A phenylalanine closed the target chain, its aromatic ring sitting at the tip of a tail made largely of acidic residues and leucines. That tail and a nearby helix formed the site on BzdV, a bacterial protein, for which an 87-residue minibinder was designed. Every structure described here, and every gain, loss or lack of change, was a computational estimate rather than a measurement.

The target sequence: MGFRGPLVQIQSSRPEKLLKWTEENIQIVPESEGVYQLRDAHKQIFSIKGVINMKESLLEAFEENEKVAWFEYEEDQFYSKRESELIQQYLQVHGEMPGGGEDELDDLF

The starting binder: MSEEEKRERLIRILKLMGFSRRAIDEIIKERPVSEVNIDNPERLFNTIQEVIIERAFEKGKEEKLEKYLKSLEKNFERYLRLIKASQ

Predicted structure:
């Protein structure tokens, strides 16, 4: 049996959630409230955002952000609370905010 | 509250504001915990802002100061939003 899965299969721990950063994949994202997570080429999460329109926000990021390689999203009308939950989970594991070393303020330290 | 407990709370606040571990160490060196009012958000913000301003001039980066202060304000607003949402 040959390998027939899409690239998602390469991410065996969470293959169905993590999407490659392409306009095609972003176009299937609903124009709804929810949260998304952006990851770099090493699959490190550097941005977690709750927004009122996920597709619109992701399309804007697609034009502005060269670093993104992977993303995931989930619909949630309580996107602010969900954003906080995901950020708290990230903090518990990593001890820093997503993208912590990329702030303009890091320049001073 | 003990100084140790206050230090831990300040470190967590600075983490939520997006400061790296190195930045947090430098900020606490510039303003020891005993000199910081962590129970008043406006006074806390002003203290951190003073550190940023002093550091920008010390490092010869005053031309970027407005950019740094905008980032600090955005980070502080995010911090306040996150703690409100977690209640």
């Amino acid at each position: 049996m040959g390998f027939r899965g899409p690239l998602v299969q390469i991410q065996s721990s969470r293959p169905e959630k993590l999407l490659k950063w392409t306009e095609e994949n972003i176009q299937i994202v609903p124009e709804s409230e929810g949260v998304y997570q952006l990851r770099d080429a090493h699959k490190q999460i550097f941005s977690i955002k709750g927004v009122i329109n996920m597709k619109e926000s992701l399309l804007e990021a697609f034009e502005e952000n060269e670093k993104v390689a992977w993303f995931e999203y989930e619909e949630d009308q309580f996107y602010s609370k969900r954003e906080s939950e995901l950020i708290q989970q990230y903090l518990q594991v990593h001890g820093e905010m997503p993208g912590g070393g990329e702030d303009e303020l890091d320049d001073l330290f | 509250m003990s100084e140790e407990e206050k230090r831990e709370r300040l470190i967590r606040i600075l983490k939520l504001m997006g400061f790296s571990r190195r930045a947090i160490d430098e900020i606490i060196k510039e303003r020891p915990v005993s000199e910081v009012n962590i129970d008043n958000p406006e006074r806390l913000f002003n203290t951190i802002q003073e550190v940023i301003i002093e550091r920008a001039f010390e490092k010869g980066k005053e031309e970027k100061l407005e950019k740094y202060l905008k980032s600090l304000e955005k980070n502080f607003e995010r911090y306040l939003r996150l703690i409100k949402a977690s209640q």

In the starting model, the binder's second and third helices surrounded that terminal Phe109. Its fourth helix ran past the target's Asp107 and Leu105 and on to Glu83, Ser84 and Ile87, while its first helix met the target's Leu91. Each mutant was made from the best design so far, the current lead, and compared with it.

Phe19Leu and Leu72Met, made together, were disfavored by the calculation. The binder's Phe19, in a loop, and Leu72, in helix 4, had both rested against the target's Leu105, and their replacements only grazed it. The binder's Ser71 lost its contact with that leucine too. A looser hydrophobic enclosure was the likely cause, though neither mutation could be blamed separately. The starting design remained the lead.

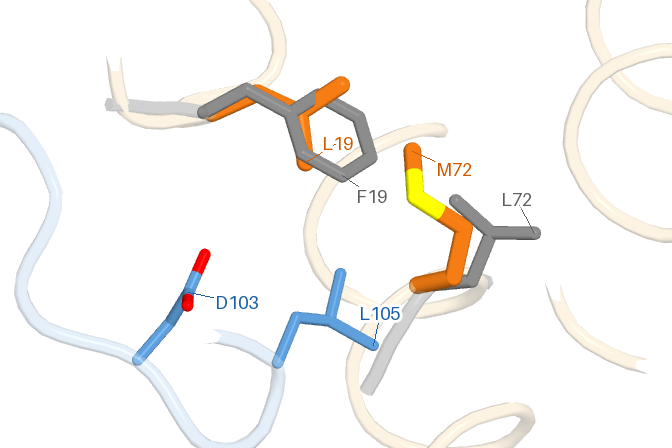
Phe19Leu and Leu72Met near the target's Asp103 and Leu105, with the old binder laid onto the new pose, old side chains in gray, new ones in orange and target residues in blue. The close-ups each come from a single predicted structure, whose polar contacts are dashed; only those that persist from model to model count as bonds in the text.

Arg78Glu, in helix 4, was predicted to improve binding. The arginine had lain against the target's Met97, whereas the glutamate made no lasting contact with the target, and the binder's Lys61 also lost some packing against the target's Asp107. These contacts did not explain the gain. The mutant became the current lead, and Glu78 was carried forward.

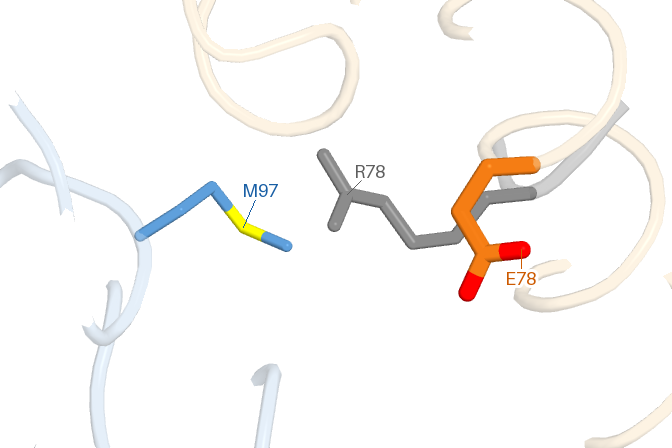
Arg78Glu beside the target's Met97.

With Ala85Leu, near the end of helix 4, the modelled interaction got weaker. The alanine had touched the target's Ser80, and the leucine reached Ser84 as well. However, the binder's Glu78 now sat close to the target's Glu83, and repulsion between the negative charges may have outweighed the added contact. The alanine stayed.

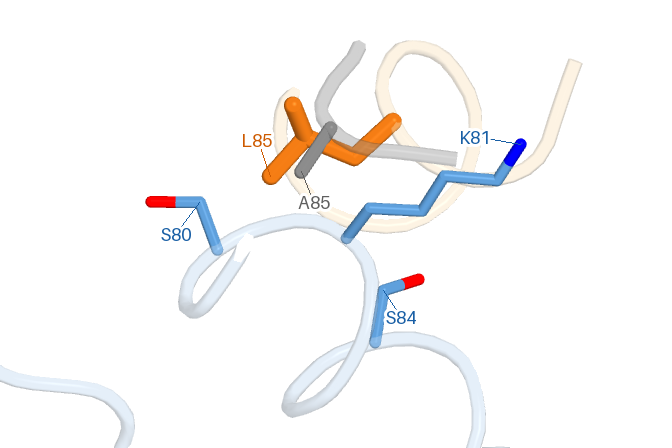
Ala85Leu with the target's Ser80, Lys81 and Ser84.

Arg55Lys, in helix 3, left predicted binding about the same. Lysine still lay along the target's Leu108 and Phe109 but lacked the arginine's hydrogen bond to the Leu108 backbone. The binder's Lys59 picked up that bond, perhaps compensating, while its Lys61 lost a salt bridge to the target's Asp107. The mutation was not kept.

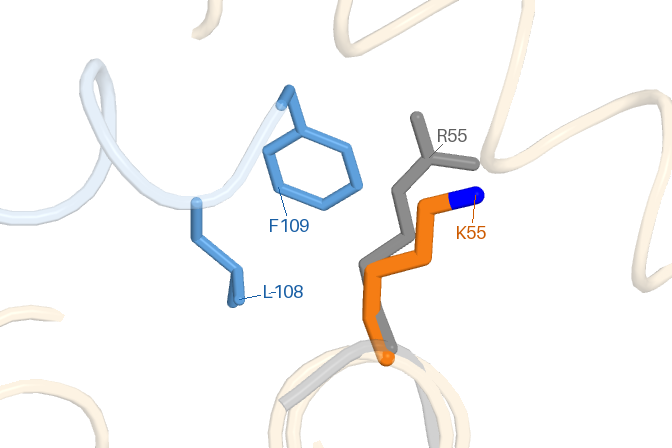
Arg55Lys next to the target's Leu108 and Phe109.

For Leu82Ile, in helix 4, the predicted effect was neutral. Isoleucine preserved the backbone hydrogen bond to the target's Ser84, nestled against Ser84 and Ile87 as leucine had, and also reached Gln88. This patch seemed to accept either isomer, and the current lead stood.

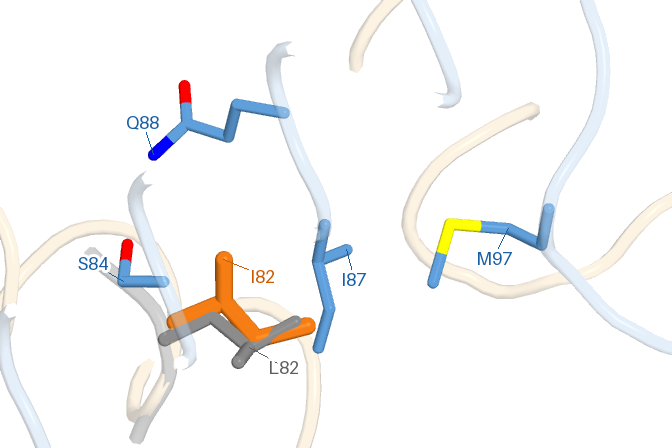
Leu82Ile among the target's Ser84, Ile87, Gln88 and Met97.

The same swap earlier in that helix, Leu72Ile, was predicted to impair binding. Isoleucine only brushed the target's Leu105, and the binder's Ile52 and Ser71 lost their hold on it too. New contacts elsewhere, including a hydrogen bond from the binder's Arg12 to the target's Gln92, did not make up the difference. Isoleucine branches closer to the backbone than leucine, a shape that probably fitted poorly here. Leu72 was retained.

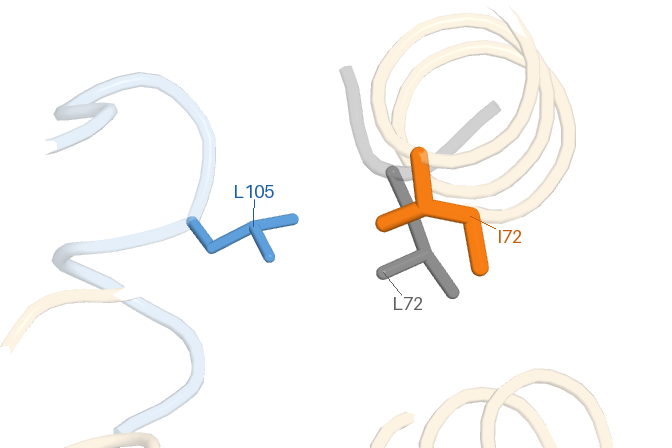
Leu72Ile and the target's Leu105.

Combining Arg55Lys with Leu82Ile made little difference to the modelled interaction. Each behaved much as it had alone: the binder's Lys59 took over the bond to the target's Leu108 backbone, and Ile82 reached the target's Gln88. The binder's Arg22 also let go of the target's Phe109, at no evident net cost. The pair was not adopted.

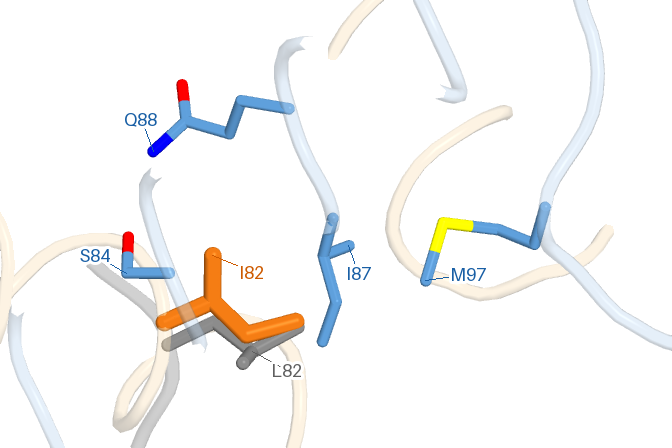
Leu82Ile in the double mutant, with the target's Ser84, Ile87, Gln88 and Met97.

Leu82Met was strongly disfavored by the calculation. Methionine kept contact with the target's Ile87 and reached Met97, but gave up both the packing and the backbone hydrogen bond at Ser84. The binder's Ser86 bonded to that serine instead. The longer, more flexible side chain may have seated this end of helix 4 differently, which would explain how a side-chain swap cost a backbone bond. The lead was unchanged.

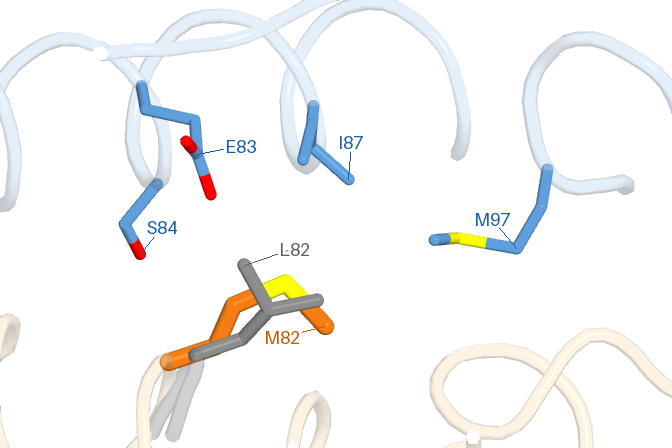
Leu82Met with the target's Glu83, Ser84, Ile87 and Met97.

Lys61Arg and Asn75Leu, both in helix 4, together had a large negative predicted effect. Arginine reproduced the lysine's salt bridge to the target's Asp107 and its hydrogen bond to that residue's backbone. Leucine could not replace the asparagine's hydrogen bond to the target's Asp103 and leaned on Glu102 instead. Elsewhere, the binder's Arg12 switched from the target's Gln88 to Gln92, and its Ile52 came away from the target's Phe109. Putting a greasy side chain among acids was a plausible cause, but neither mutation was tested alone, and both were dropped.

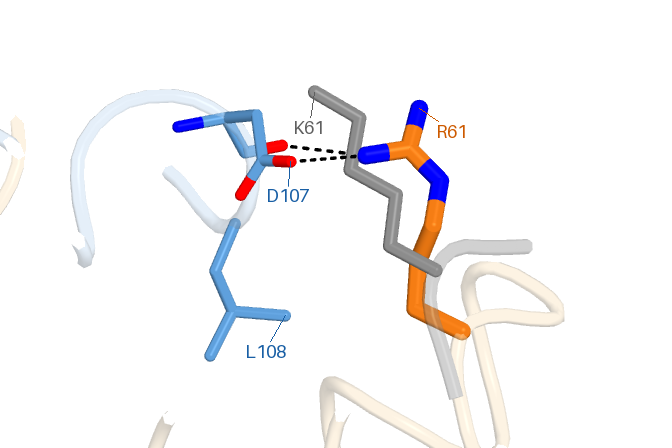
Lys61Arg beside the target's Asp107 and Leu108.

Ile52Ala with Leu82Trp was expected to be a far weaker binder. Ile52, in helix 3, had touched the target's Leu105, Leu108 and Phe109, while Leu82 had sat against the target's Ser84 and Ile87. The mutant could not be placed reliably on the target, so its contacts were unknown. Alanine may have left a hollow at one end of the interface, tryptophan may have crowded the other, or both. Neither was kept.

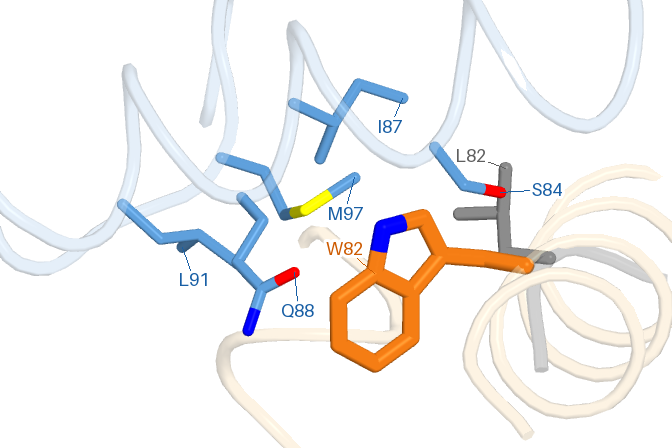
Leu82Trp with the target's Ser84, Ile87, Gln88, Leu91 and Met97.

Arg12Tyr with Leu82Ile was expected to be a stronger binder. In helix 1, tyrosine kept the arginine's hydrogen bond to the target's Gln88 and added contact with Leu91, while Ile82 again reached Gln88. Since Leu82Ile alone had been neutral, the tyrosine probably supplied the gain, possibly with help from the isoleucine. Its hydroxyl and ring suited a surface where a polar amide lay beside a leucine. Both mutations entered the current lead.

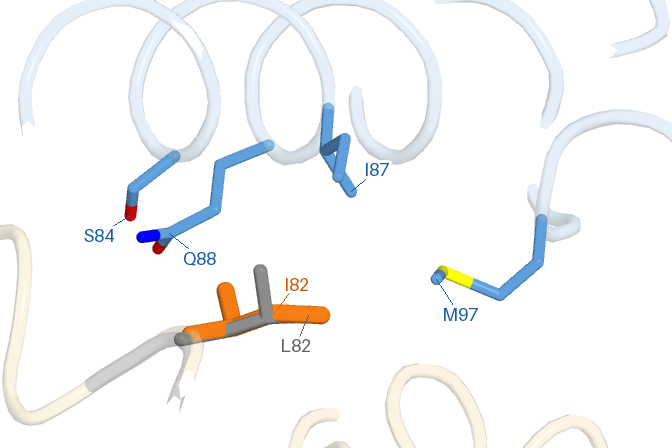
Leu82Ile, made alongside Arg12Tyr, with the target's Ser84, Ile87, Gln88 and Met97.

Tyr12Asp made the modelled interaction much weaker. Aspartate held neither the target's Gln88 nor its Leu91, and the binder's Ile82 also slipped off Gln88. The side chain was probably too short and polar to do the tyrosine's job, and its charge may have been unwelcome near an acidic target. Tyr12 stayed.

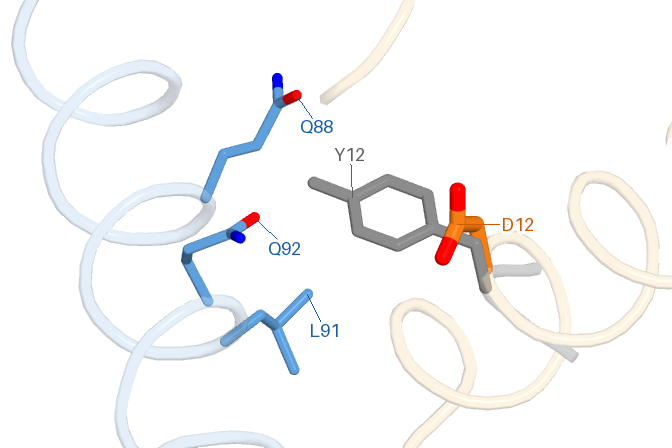
Tyr12Asp near the target's Gln88, Leu91 and Gln92.

Ile27Leu, in helix 2, was neither favored nor disfavored by the calculation. Both side chains lay against the target's Phe109, suggesting that exact branching mattered little on this side of the ring. The salt bridge from the binder's Lys61 to the target's Asp107 disappeared without a clear penalty. The lead kept its isoleucine.

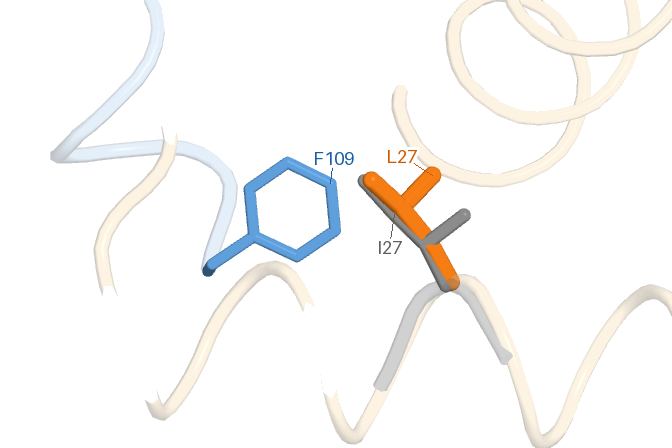
Ile27Leu beside the target's Phe109.

Lys15Arg together with Leu72Ile was predicted to impair binding severely. In helix 1, arginine kept the lysine's contact with the target's Leu91 and also reached Gly95, bonding to its backbone. Ile72 again only skimmed the target's Leu105, and the binder's Ile52 and Ser71 again lost touch with it. Leu72Ile likely contributed, given its earlier result, but the contacts did not explain the larger drop. Both were discarded.

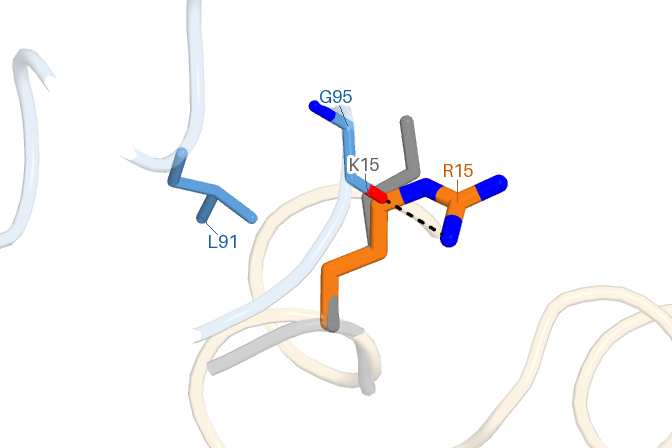
Lys15Arg with the target's Leu91 and Gly95.

For Arg81Gln and Ile82Val, neighbors in helix 4, the predicted effect was strongly negative. Arg81 had formed a salt bridge with the target's Glu83, whereas glutamine made only a glancing contact with Ser80. Valine retained the isoleucine's contacts with the target's Ser84, Ile87 and Gln88. The lost charge pair was the more visible change, although a cost from the smaller valine could not be excluded. The current lead held.

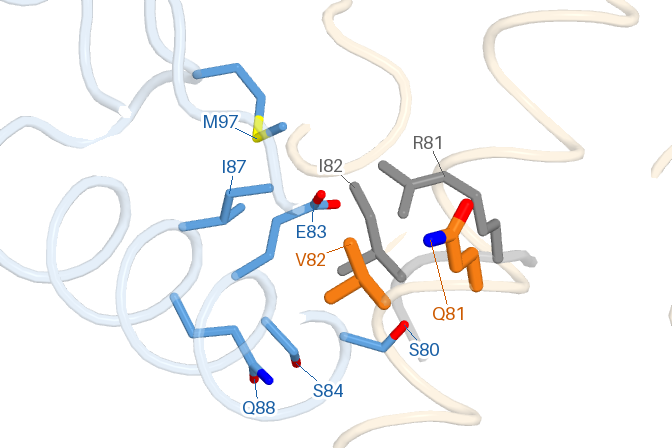
Arg81Gln and Ile82Val with the target's Ser80, Glu83, Ser84, Ile87, Gln88 and Met97.

Ala56Gly, in helix 3, left the modelled interaction essentially unchanged. Alanine had only just reached the target's Leu108, as did glycine, so the methyl group apparently added little. The binder's Lys61 again lost its salt bridge to the target's Asp107. The glycine was not carried forward.

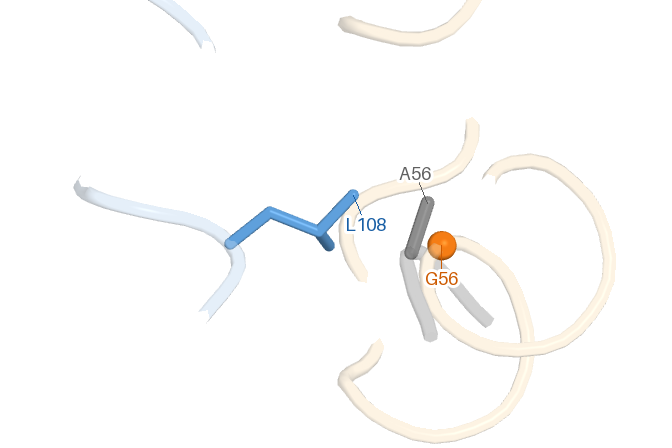
Ala56Gly near the target's Leu108.

Arg55Lys, now made in the lead carrying Tyr12 and Ile82, had no appreciable predicted effect. Lysine stayed against the target's Leu108 and Phe109, and the binder's Lys59 once more supplied the hydrogen bond to the Leu108 backbone. The repeated handover supported the idea that a neighbor could cover for the arginine, which remained in place.

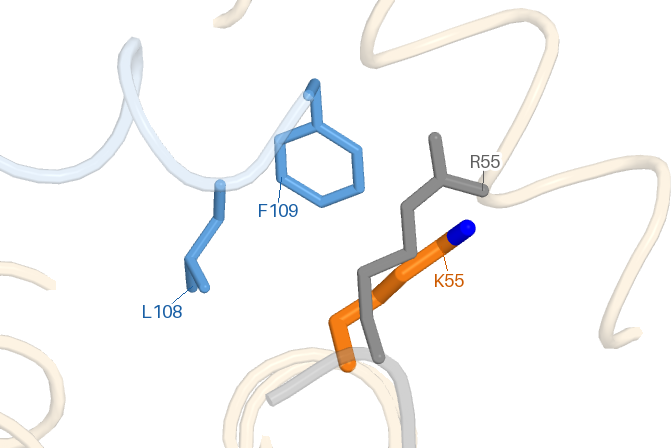
Arg55Lys with the target's Leu108 and Phe109.

The best design overall carried Arg12Tyr, Arg78Glu and Leu82Ile. It was strongly favored over the start by the calculation, and its interface was predicted with confidence.

Its sequence: MSEEEKRERLIYILKLMGFSRRAIDEIIKERPVSEVNIDNPERLFNTIQEVIIERAFEKGKEEKLEKYLKSLEKNFEEYLRIIKASQ

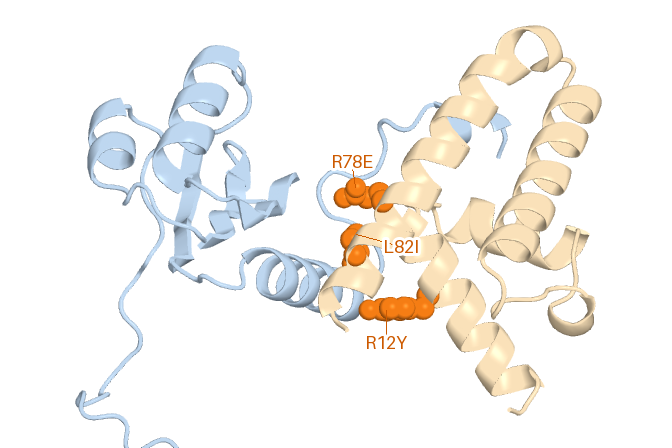
The whole final complex, with the target in pale blue, the binder in pale orange and the side chains from Arg12Tyr, Arg78Glu and Leu82Ile as orange spheres.

At the target's tail, the predictions favored a close hydrophobic fit with a polar rim. The binder's Phe19, Ile52, Tyr68 and Leu72 enclosed the target's Leu105, with leucine the best residue tried at position 72. Around the target's Leu108 and Phe109 there was more latitude: isoleucine or leucine served at binder position 27, and arginine or lysine at 55. On the rim, the binder's Asn75 bonded to the target's Asp103, and its Lys61 and Lys64 paired with the target's Asp107, though the Lys61 salt bridge appeared dispensable.

Along the target's helix, the predictions favored tyrosine at binder position 12, spanning the target's Gln88 and Leu91, and leucine or isoleucine at 82, against the target's Ser84 and Ile87. They also favored designs that kept the binder's Arg81 opposite the target's Glu83 and, for unclear reasons, glutamate over arginine at 78. They disfavored aspartate at binder position 12, isoleucine at 72, methionine at 82 and leucine at 85. On the less certain evidence of paired mutations, they also argued against shrinking Phe19 or Ile52, placing tryptophan at 82, or taking away the polar partners of the target's Glu83 and Asp103.